# Mutational analysis of an antibody Fv against a Rhodoferax STAS/SEC14 domain-containing protein

The target was a STAS/SEC14 domain-containing protein from Rhodoferax.

Target sequence (residues cited without a prefix): MAYTINWERNGAYICYQDRVTFAEFMGAVLEIHADINYITTKYVIHDMLAASELDFSGLDMTAMVAHELGARFTNPGVRPAVVSSDPNMEASTRAFSDLTRLEVGFFSTVAQARAWVTAAPAQ

Starting Fv (heavy chain H: and light chain L:, each numbered sequentially): VH: EVQLVESGGGLVQPGGSLRLSCAASGFTLGSYVIHWVRQAPGKGLEWVASIFSLIDRTSYADSVKGRFTISADTSKNTAYLQMNSLRAEDTAVYYCARLQFGWFGSVLFMVIDYWGQGTLVTVSS VL: DIQMTQSPSSLSASVGDRVTITCRASQSNIGNFFAWYQQKPGKAPKLLIYSASNLQSGVPSRFSGSRSGTDFTLTISSLQPEDFATYYCQQSESSFGFTFGQGTKVELK

Backbone model:
């Protein structure tokens, strides 16, 4: 299995490993959004540091945007963060954030992501 | 087959208005970022405006901000460019273009993969 | 706005020549969303190269692209009569705006 979802007191921490495809990433997102815990979730951390390969061939940006909008109906306050050293993942995250006007954090370490998702949003 | 067809070009006086249409077929227009790109006679390509109607997001080049409005009607699968307060320097062929954001193998890309044939706008006294 | 400066503005070449066109970005902190387009008179542009160095499907292998810092290069290894056209570089940092170079007209000598 390319990912493990770890539910935490105030959020979700997803650890990705080995080869990760776009379908597997979307599978993790769908699983989180469908879980009862998502209603009270404050953050979602996508940790991709253990992934040996990110193969997002078949990326469907439209599907990602549509599903994110639907999930924000349920919980508009979630702070998503991506942890990766992959330049394409950074560029994809920035493009998604730019396209949606949603703040999505991108970090090179889990510690940075955790500091960001627990920080108070700027007024 | 993906197609983009522009229409609504013509001759207009300075200060006038014109509305261009971009009819899409072979894909759902609202699911893509759509651009208007123009080319003055004998000149290069200039980005004008963009719309992503799924999230109601628009953007404009500084040269047209406040004068042009991009919109879409997803029930007609058509994008529009409302051009007001037209100037001689707005004379150009106007292209409708589709942005493709994709990832193939290890390569991430963001390109215009389809262009319409263009429609000519002439702003002249 | 990031400006893209193409060089040369025009050139004349013979069939079989190696042709090189350069595009320079005004800023060094740009991503790799850089493309080359071919445009023939009276026609819409056609994508040749995406992400600086990747050949679009159906484009002849005599076309290639490369990047060194802020310099982007399109090369035609052996010019053919059908390559007589104007070539544009294009850069995008966002889905909602991009910049074209001013164009390079390649004329058959």
């Amino acid at each position: 299995m390319a990912y493990t979802i770890n539910w935490e007191r105030n959020g979700a921490y997803i650890c990705y490993q080995d080869r990760v495809t776009f379908a597997e990433f979307m599978g993790a997102v769908l699983e989180i959004h469908a879980d009862i815990n998502y209603i009270t979730t404050k953050y979602v951390i996508h940790d991709m540091l253990a992934a040996s390969e990110l193969d997002f061939s078949g990326l469907d940006m439209t599907a990602m945007v549509a599903h994110e909008l639907g999930a924000r109906f349920t919980n508009p306050g979630v702070r998503p963060a991506v942890v990766s050293s992959d330049p394409n993942m950074e560029a994809s995250t920035r493009a998604f954030s730019d396209l949606t006007r949603l703040e999505v954090g991108f970090f090179s370490t889990v510690a940075q992501a955790r500091a960001w998702v627990t920080a108070a949003p700027a007024q | 087959e993906v197609q983009l067809v522009e229409s609504g070009g013509g001759l207009v006086q300075p200060g006038g208005s014109l509305r261009l249409s971009c009819a899409a077929s072979g894909f759902t227009l609202g699911s893509y970022v759509i651009h208007w790109v123009r080319q003055a006679p004998g000149k290069g390509l200039e980005w004008v405006a963009s719309i992503f109607s799924l999230i109601d997001r628009t953007s404009y080049a500084d040269s047209v901000k406040g004068r042009f409005t991009i919109s879409a009607d997803t029930s007609k699968n058509t994008a529009y460019l409302q051009m007001n307060s037209l100037r001689a320097e707005d004379t150009a062929v106007y292209y409708c273009a589709r942005l493709q954001f994709g990832w193939f193998g290890s390569v991430l890309f963001m390109v215009i993969d389809y262009w319409g044939q263009g429609t000519l706008v002439t702003v002249s006294s | 706005d990031i400006q893209m400066t193409q060089s040369p503005s025009s050139l004349s070449a013979s069939v079989g020549d190696r042709v090189t066109i350069t595009c320079r970005a005004s800023q060094s902190n740009i991503g790799n969303f850089f493309a080359w387009y071919q445009q023939k008179p009276g026609k819409a542009p056609k994508l040749l190269i995406y992400s600086a160095s990747n050949l679009q499907s159906g484009v002849p292998s005599r076309f290639s692209g490369s990047r060194s810092g802020t310099d982007f290069t399109l090369t035609i290894s052996s010019l053919q009569p059908e390559d007589f056209a104007t070539y544009y570089c294009q850069q995008s940092e966002s889905s909602f705006g991009f910049t074209f170079g001013q164009g390079t007209k390649v004329e058959l000598k």

All structures and binding outcomes described here were predicted by computation, and none was measured experimentally.

## The heavy-chain loops CDR-H2 and CDR-H3

The first variant, H:L54K, had lower predicted affinity than its parent, the starting design. The leucine had rested against V65 on a target helix, whereas the lysine variant could not be placed on the target with confidence. A charged side chain was probably a poor partner for this nonpolar surface.

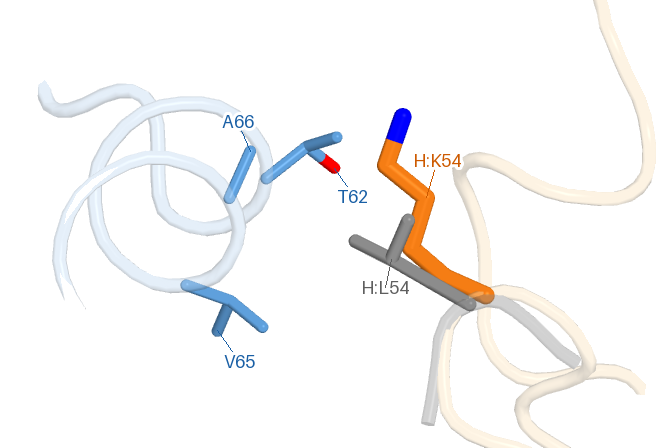
H:L54K beside T62, V65 and A66, with the old side chain in gray, the new one in orange and target residues in blue. Only one of the repeated predictions is pictured each time, with dashes for its possible hydrogen bonds; some don't hold up in repeat predictions, and the text doesn't count them.

H:W103N was predicted to weaken binding severely. In the parent, this CDR-H3 tryptophan lay across F56, L59, N88, M89 and S92, and with asparagine no reliable binding arrangement emerged. A small polar amide presumably could not cover the largely hydrophobic patch spanned by the indole ring. The starting design remained the parent.

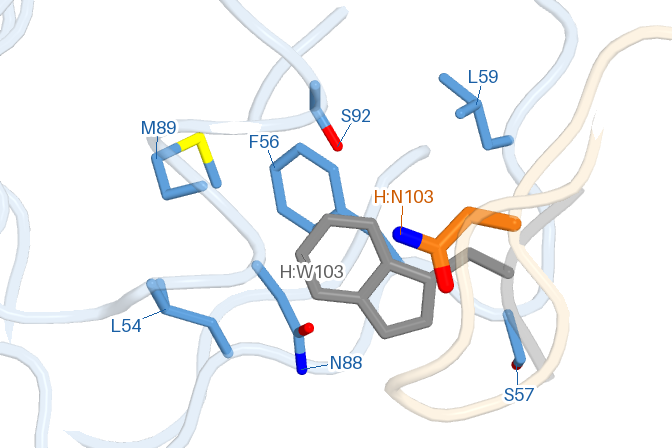
H:W103N with target residues L54, F56, S57, L59, N88, M89 and S92.

## CDR-L3 and CDR-H3

L:E93Y ranked higher and became the new parent. The glutamate had made no consistent contact with the target, and the tyrosine only grazed D98. More changed in CDR-H3, where H:F101 exchanged A95 for L99 and H:S106 gained hydrogen bonds to D86 and S92. The contacts of H:L108 with A91 and of L:F96 with L99 were lost. Removing a negative charge near D98 may have helped, although the benefit could also have been indirect.

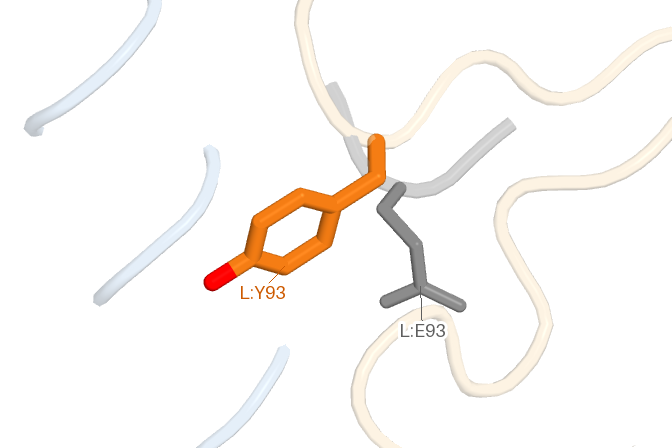
L:E93Y, with no target residue near enough to be drawn.

With H:F101I, the modelled interaction grew stronger, and the mutation was carried forward. Both side chains lay against M61 and L99, so the contacts did not explain the gain. The smaller, branched isoleucine may have fitted this hydrophobic surface more easily than a rigid ring.

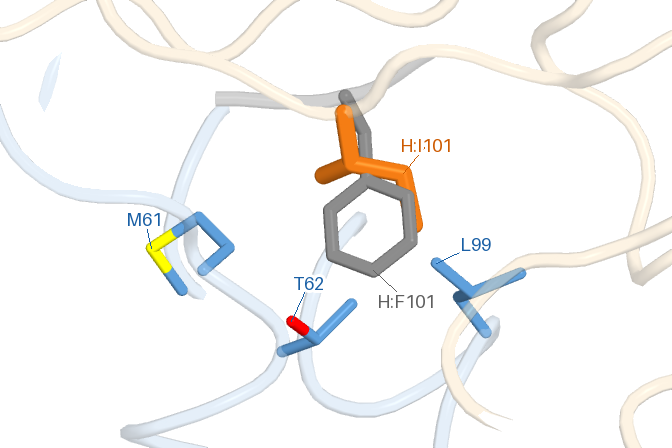
H:F101I with target residues M61, T62 and L99.

## The target surface from N88 to R101

The predicted effect of H:L108F was negative, and the parent was kept. Phenylalanine preserved the leucine's backbone hydrogen bond to S92 and its packing against target residues S92, A95 and F96. It also reached L99, as did L:S95. These added contacts offered no explanation for the decline.

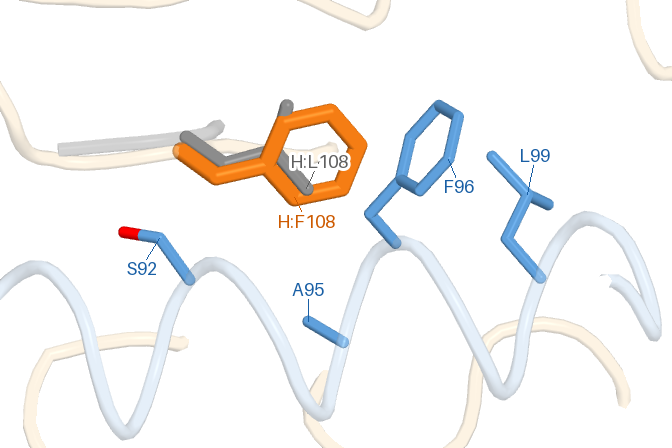
H:L108F with target residues S92, A95, F96 and L99.

Combining H:R57I with H:L108F also ranked lower than the parent. Isoleucine stayed against R101 and removed the pairing of like charges there, but it gave up the arginine's hydrogen bonds to the backbone of D98 and L99. H:F108 added M61 and L99 to the leucine's contacts, H:S106 engaged target L54, and L:Y93 met R94. Losing the hydrogen bonds may have been costly, but H:L108F had already ranked lower alone, so the decline could not be assigned to H:R57I.

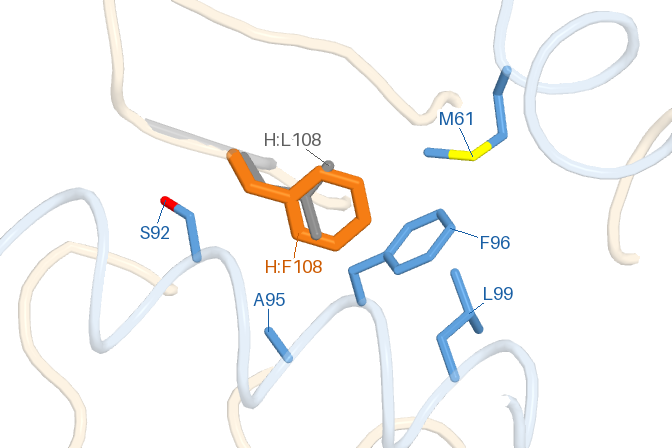
H:L108F in the variant carrying H:R57I, with target residues M61, S92, A95, F96 and L99.

Combining H:I55T with H:L108F raised predicted affinity, and both mutations entered the parent. H:I55 had touched L69 and T100, whereas threonine sat against L99 and hydrogen-bonded to its backbone. H:F108 now lay against L59, N88, A91 and S92, and the backbone hydrogen bond at this position moved from S92 to N88. H:W103 and H:S106 also gained contacts with N88, and H:D56 formed a backbone hydrogen bond with R101. In exchange, H:L54 lost L69, while H:R57 and H:I101 lost L99.

Since H:L108F alone had been unfavorable on the same parent, threonine appeared to help in its presence, perhaps by letting the loops settle where the ring fitted better. H:I55T was never tried alone, so whether it needed the phenylalanine remained unknown.

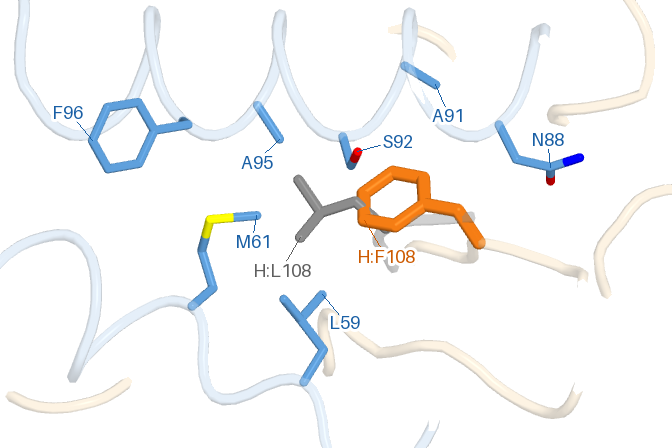
H:L108F in the variant carrying H:I55T, with target residues L59, M61, N88, A91, S92, A95 and F96.

## Polar contacts and the tip of CDR-H3

H:S31D left predicted affinity about the same and was not adopted. Serine and aspartate both touched T62 and made a backbone hydrogen bond to it. A bond through the main chain would be expected to depend little on the side chain at this CDR-H1 position.

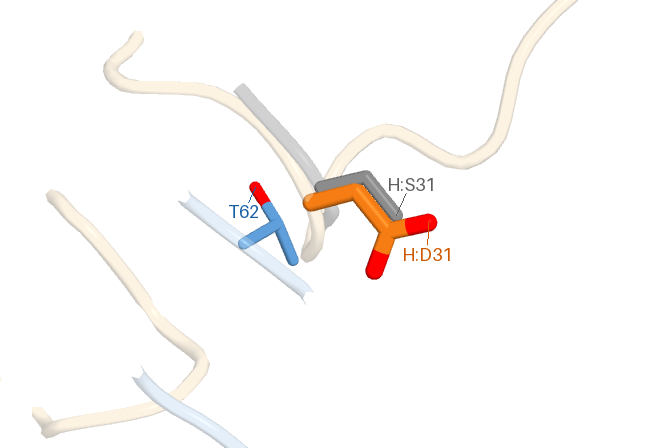
H:S31D beside target residue T62.

H:R57H ranked about level with the parent, which was retained. Histidine kept the hydrogen bond to the D98 backbone and the contact with R101. It also leaned on D98, while H:T55 reached R101. Removing the arginine's positive charge from beside R101 brought no clear benefit, suggesting that any repulsion was mild or was offset by other interactions.

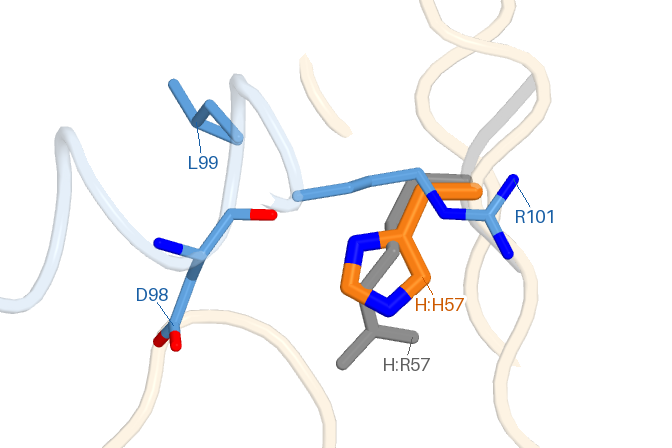
H:R57H with target residues D98, L99 and R101.

When H:R57H was paired with H:W103L, the modelled interaction became weaker. Histidine again bonded to the D98 backbone, and H:T55 gained contacts with T100 and R101. Leucine, however, reached only F56 and L59, losing the tryptophan's contacts with S57, N88, M89 and S92. Because H:R57H alone had been neutral, the loss of tryptophan was the likely cause. Together with H:W103N, this suggested that the site needed breadth as well as hydrophobicity.

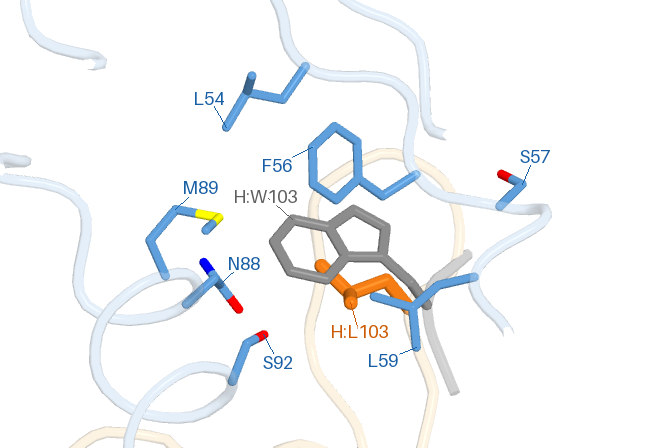
H:W103L with target residues L54, F56, S57, L59, N88, M89 and S92.

A variant carrying H:G102L and L:F33L was predicted to weaken binding and was set aside. The glycine had brushed L59, but leucine in its place found no stable partner. In CDR-L1, L:L33 kept the phenylalanine's contact with A91. Either a less flexible CDR-H3 or the loss of the aromatic ring could have been responsible, and this variant did not separate them.

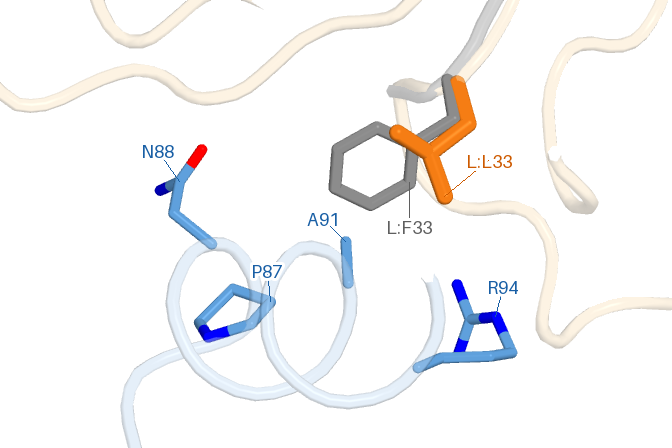
L:F33L with target residues P87, N88, A91 and R94.

## Contacts along the target helices

H:L54T together with H:V107I had no clear predicted effect, and neither was retained. Threonine gave up the leucine's packing against V65 and A66 for a glancing contact with T62, while either residue at H:107 only skimmed N88. Unless the mutations offset each other, the leucine's packing was dispensable. The earlier result with lysine may therefore have reflected its charge or length more than the absence of leucine.

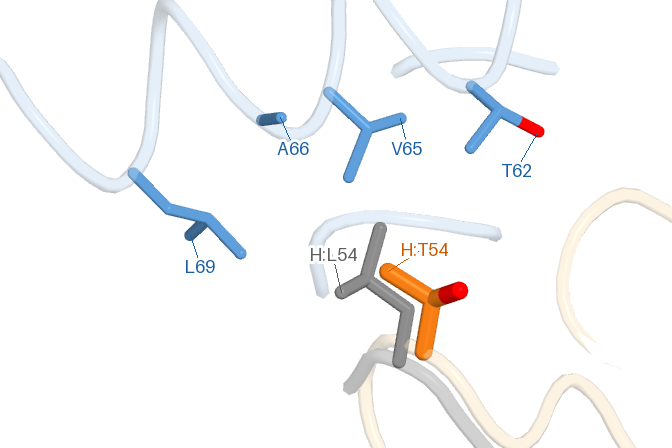
H:L54T with target residues T62, V65, A66 and L69.

Predicted affinity was essentially unchanged by L:F96T, so the parent stood. The phenylalanine had lain against D98 and L99. Threonine lost L99 but stayed on D98 and hydrogen-bonded to it. D98 also gained a salt bridge with H:R57 and a hydrogen bond with L:S95, while H:V33 met L99. These new interactions may have roughly compensated for the missing ring.

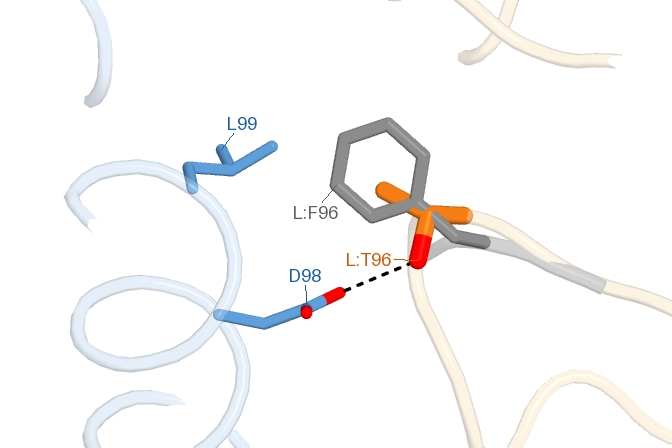
L:F96T with target residues D98 and L99.

H:F52Y ranked alongside the parent and was not carried forward. Tyrosine preserved the contact with L99, reached V65 and formed a hydrogen bond to T62. That bond may only have repaid the cost of taking the new hydroxyl out of water.

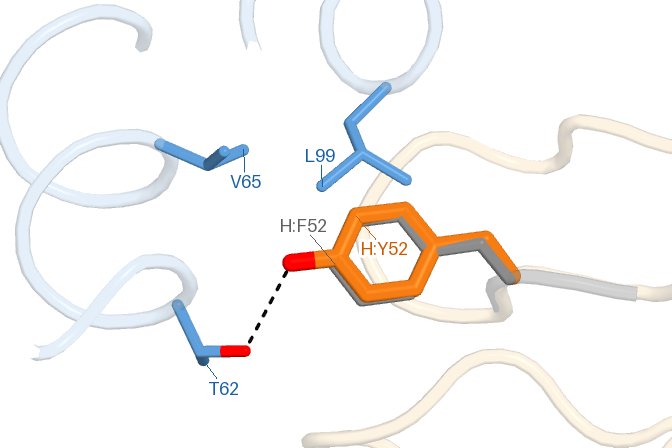
H:F52Y with target residues T62, V65 and L99.

## The target surface around L59 and T62

H:G102V lowered predicted affinity, and glycine was kept. Like leucine before it, valine lost the light contact with L59 and made no lasting one of its own. Here the effect could be traced to H:102 alone. Glycine may have allowed a backbone conformation, or a close approach to the target, that bulkier residues hindered.

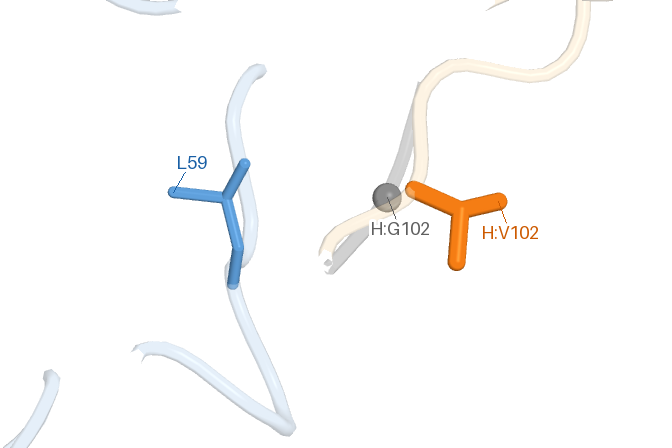
H:G102V beside target residue L59.

With H:S31H, the modelled interaction was about as strong as before, and the parent was unchanged. Histidine maintained the serine's packing and backbone hydrogen bond with T62, although H:D56 lost its bond to R101. As with aspartate, the identity of this side chain seemed to matter little.

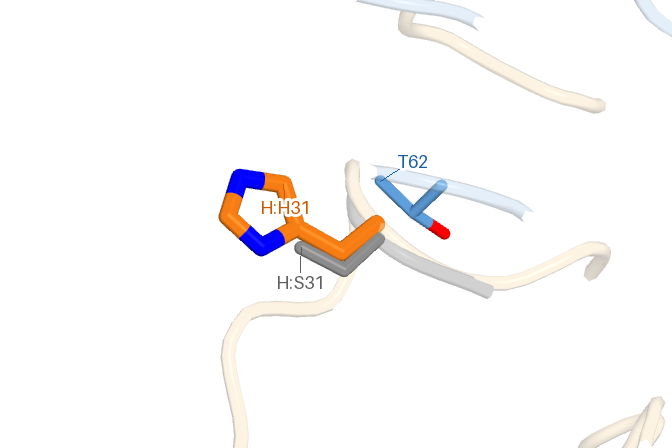
H:S31H beside target residue T62.

## The resulting interface

The best design carried H:I55T, H:F101I, H:L108F and L:E93Y. It ranked far higher than the starting design, and its interface was predicted with confidence.

Final sequence: VH: EVQLVESGGGLVQPGGSLRLSCAASGFTLGSYVIHWVRQAPGKGLEWVASIFSLTDRTSYADSVKGRFTISADTSKNTAYLQMNSLRAEDTAVYYCARLQIGWFGSVFFMVIDYWGQGTLVTVSS VL: DIQMTQSPSSLSASVGDRVTITCRASQSNIGNFFAWYQQKPGKAPKLLIYSASNLQSGVPSRFSGSRSGTDFTLTISSLQPEDFATYYCQQSYSSFGFTFGQGTKVELK

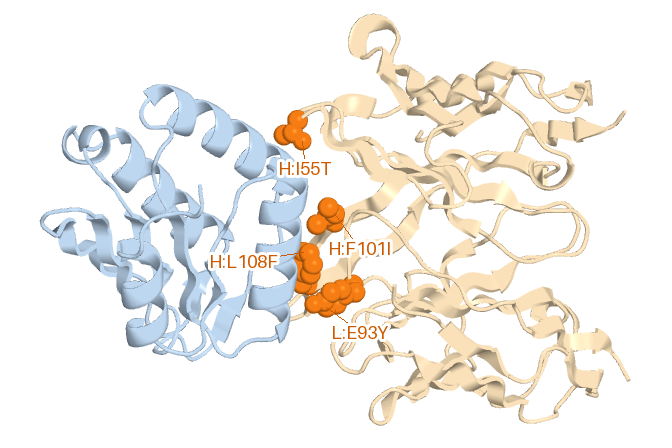
The whole final complex, with the target in pale blue, the binder in pale orange and side chains that differ from the start as orange spheres.

The predictions favored a binder centered on a hydrophobic CDR-H3. This meant a broad aromatic residue at H:103 spanning F56, L59 and M89, a branched aliphatic one at H:101 against M61, and glycine between them. Backbone hydrogen bonds tied H:G105 to S57, and H:S106 and H:F108 to N88. Phenylalanine at H:108 was favored only alongside threonine at H:55, a small polar residue that bonded to the L99 backbone. At L:93, tyrosine was preferred to glutamate, and in the final model it lay against R94 and hydrogen-bonded to it.

Elsewhere the predictions were more permissive. They accepted serine, aspartate or histidine at H:31, phenylalanine or tyrosine at H:52, and phenylalanine or threonine at L:96. At H:57, arginine and histidine served about equally as donors to the D98 backbone. The predictions argued against shrinking H:W103, adding bulk at H:G102 or placing lysine at H:54 beside V65, and they did not reliably reward additional contacts.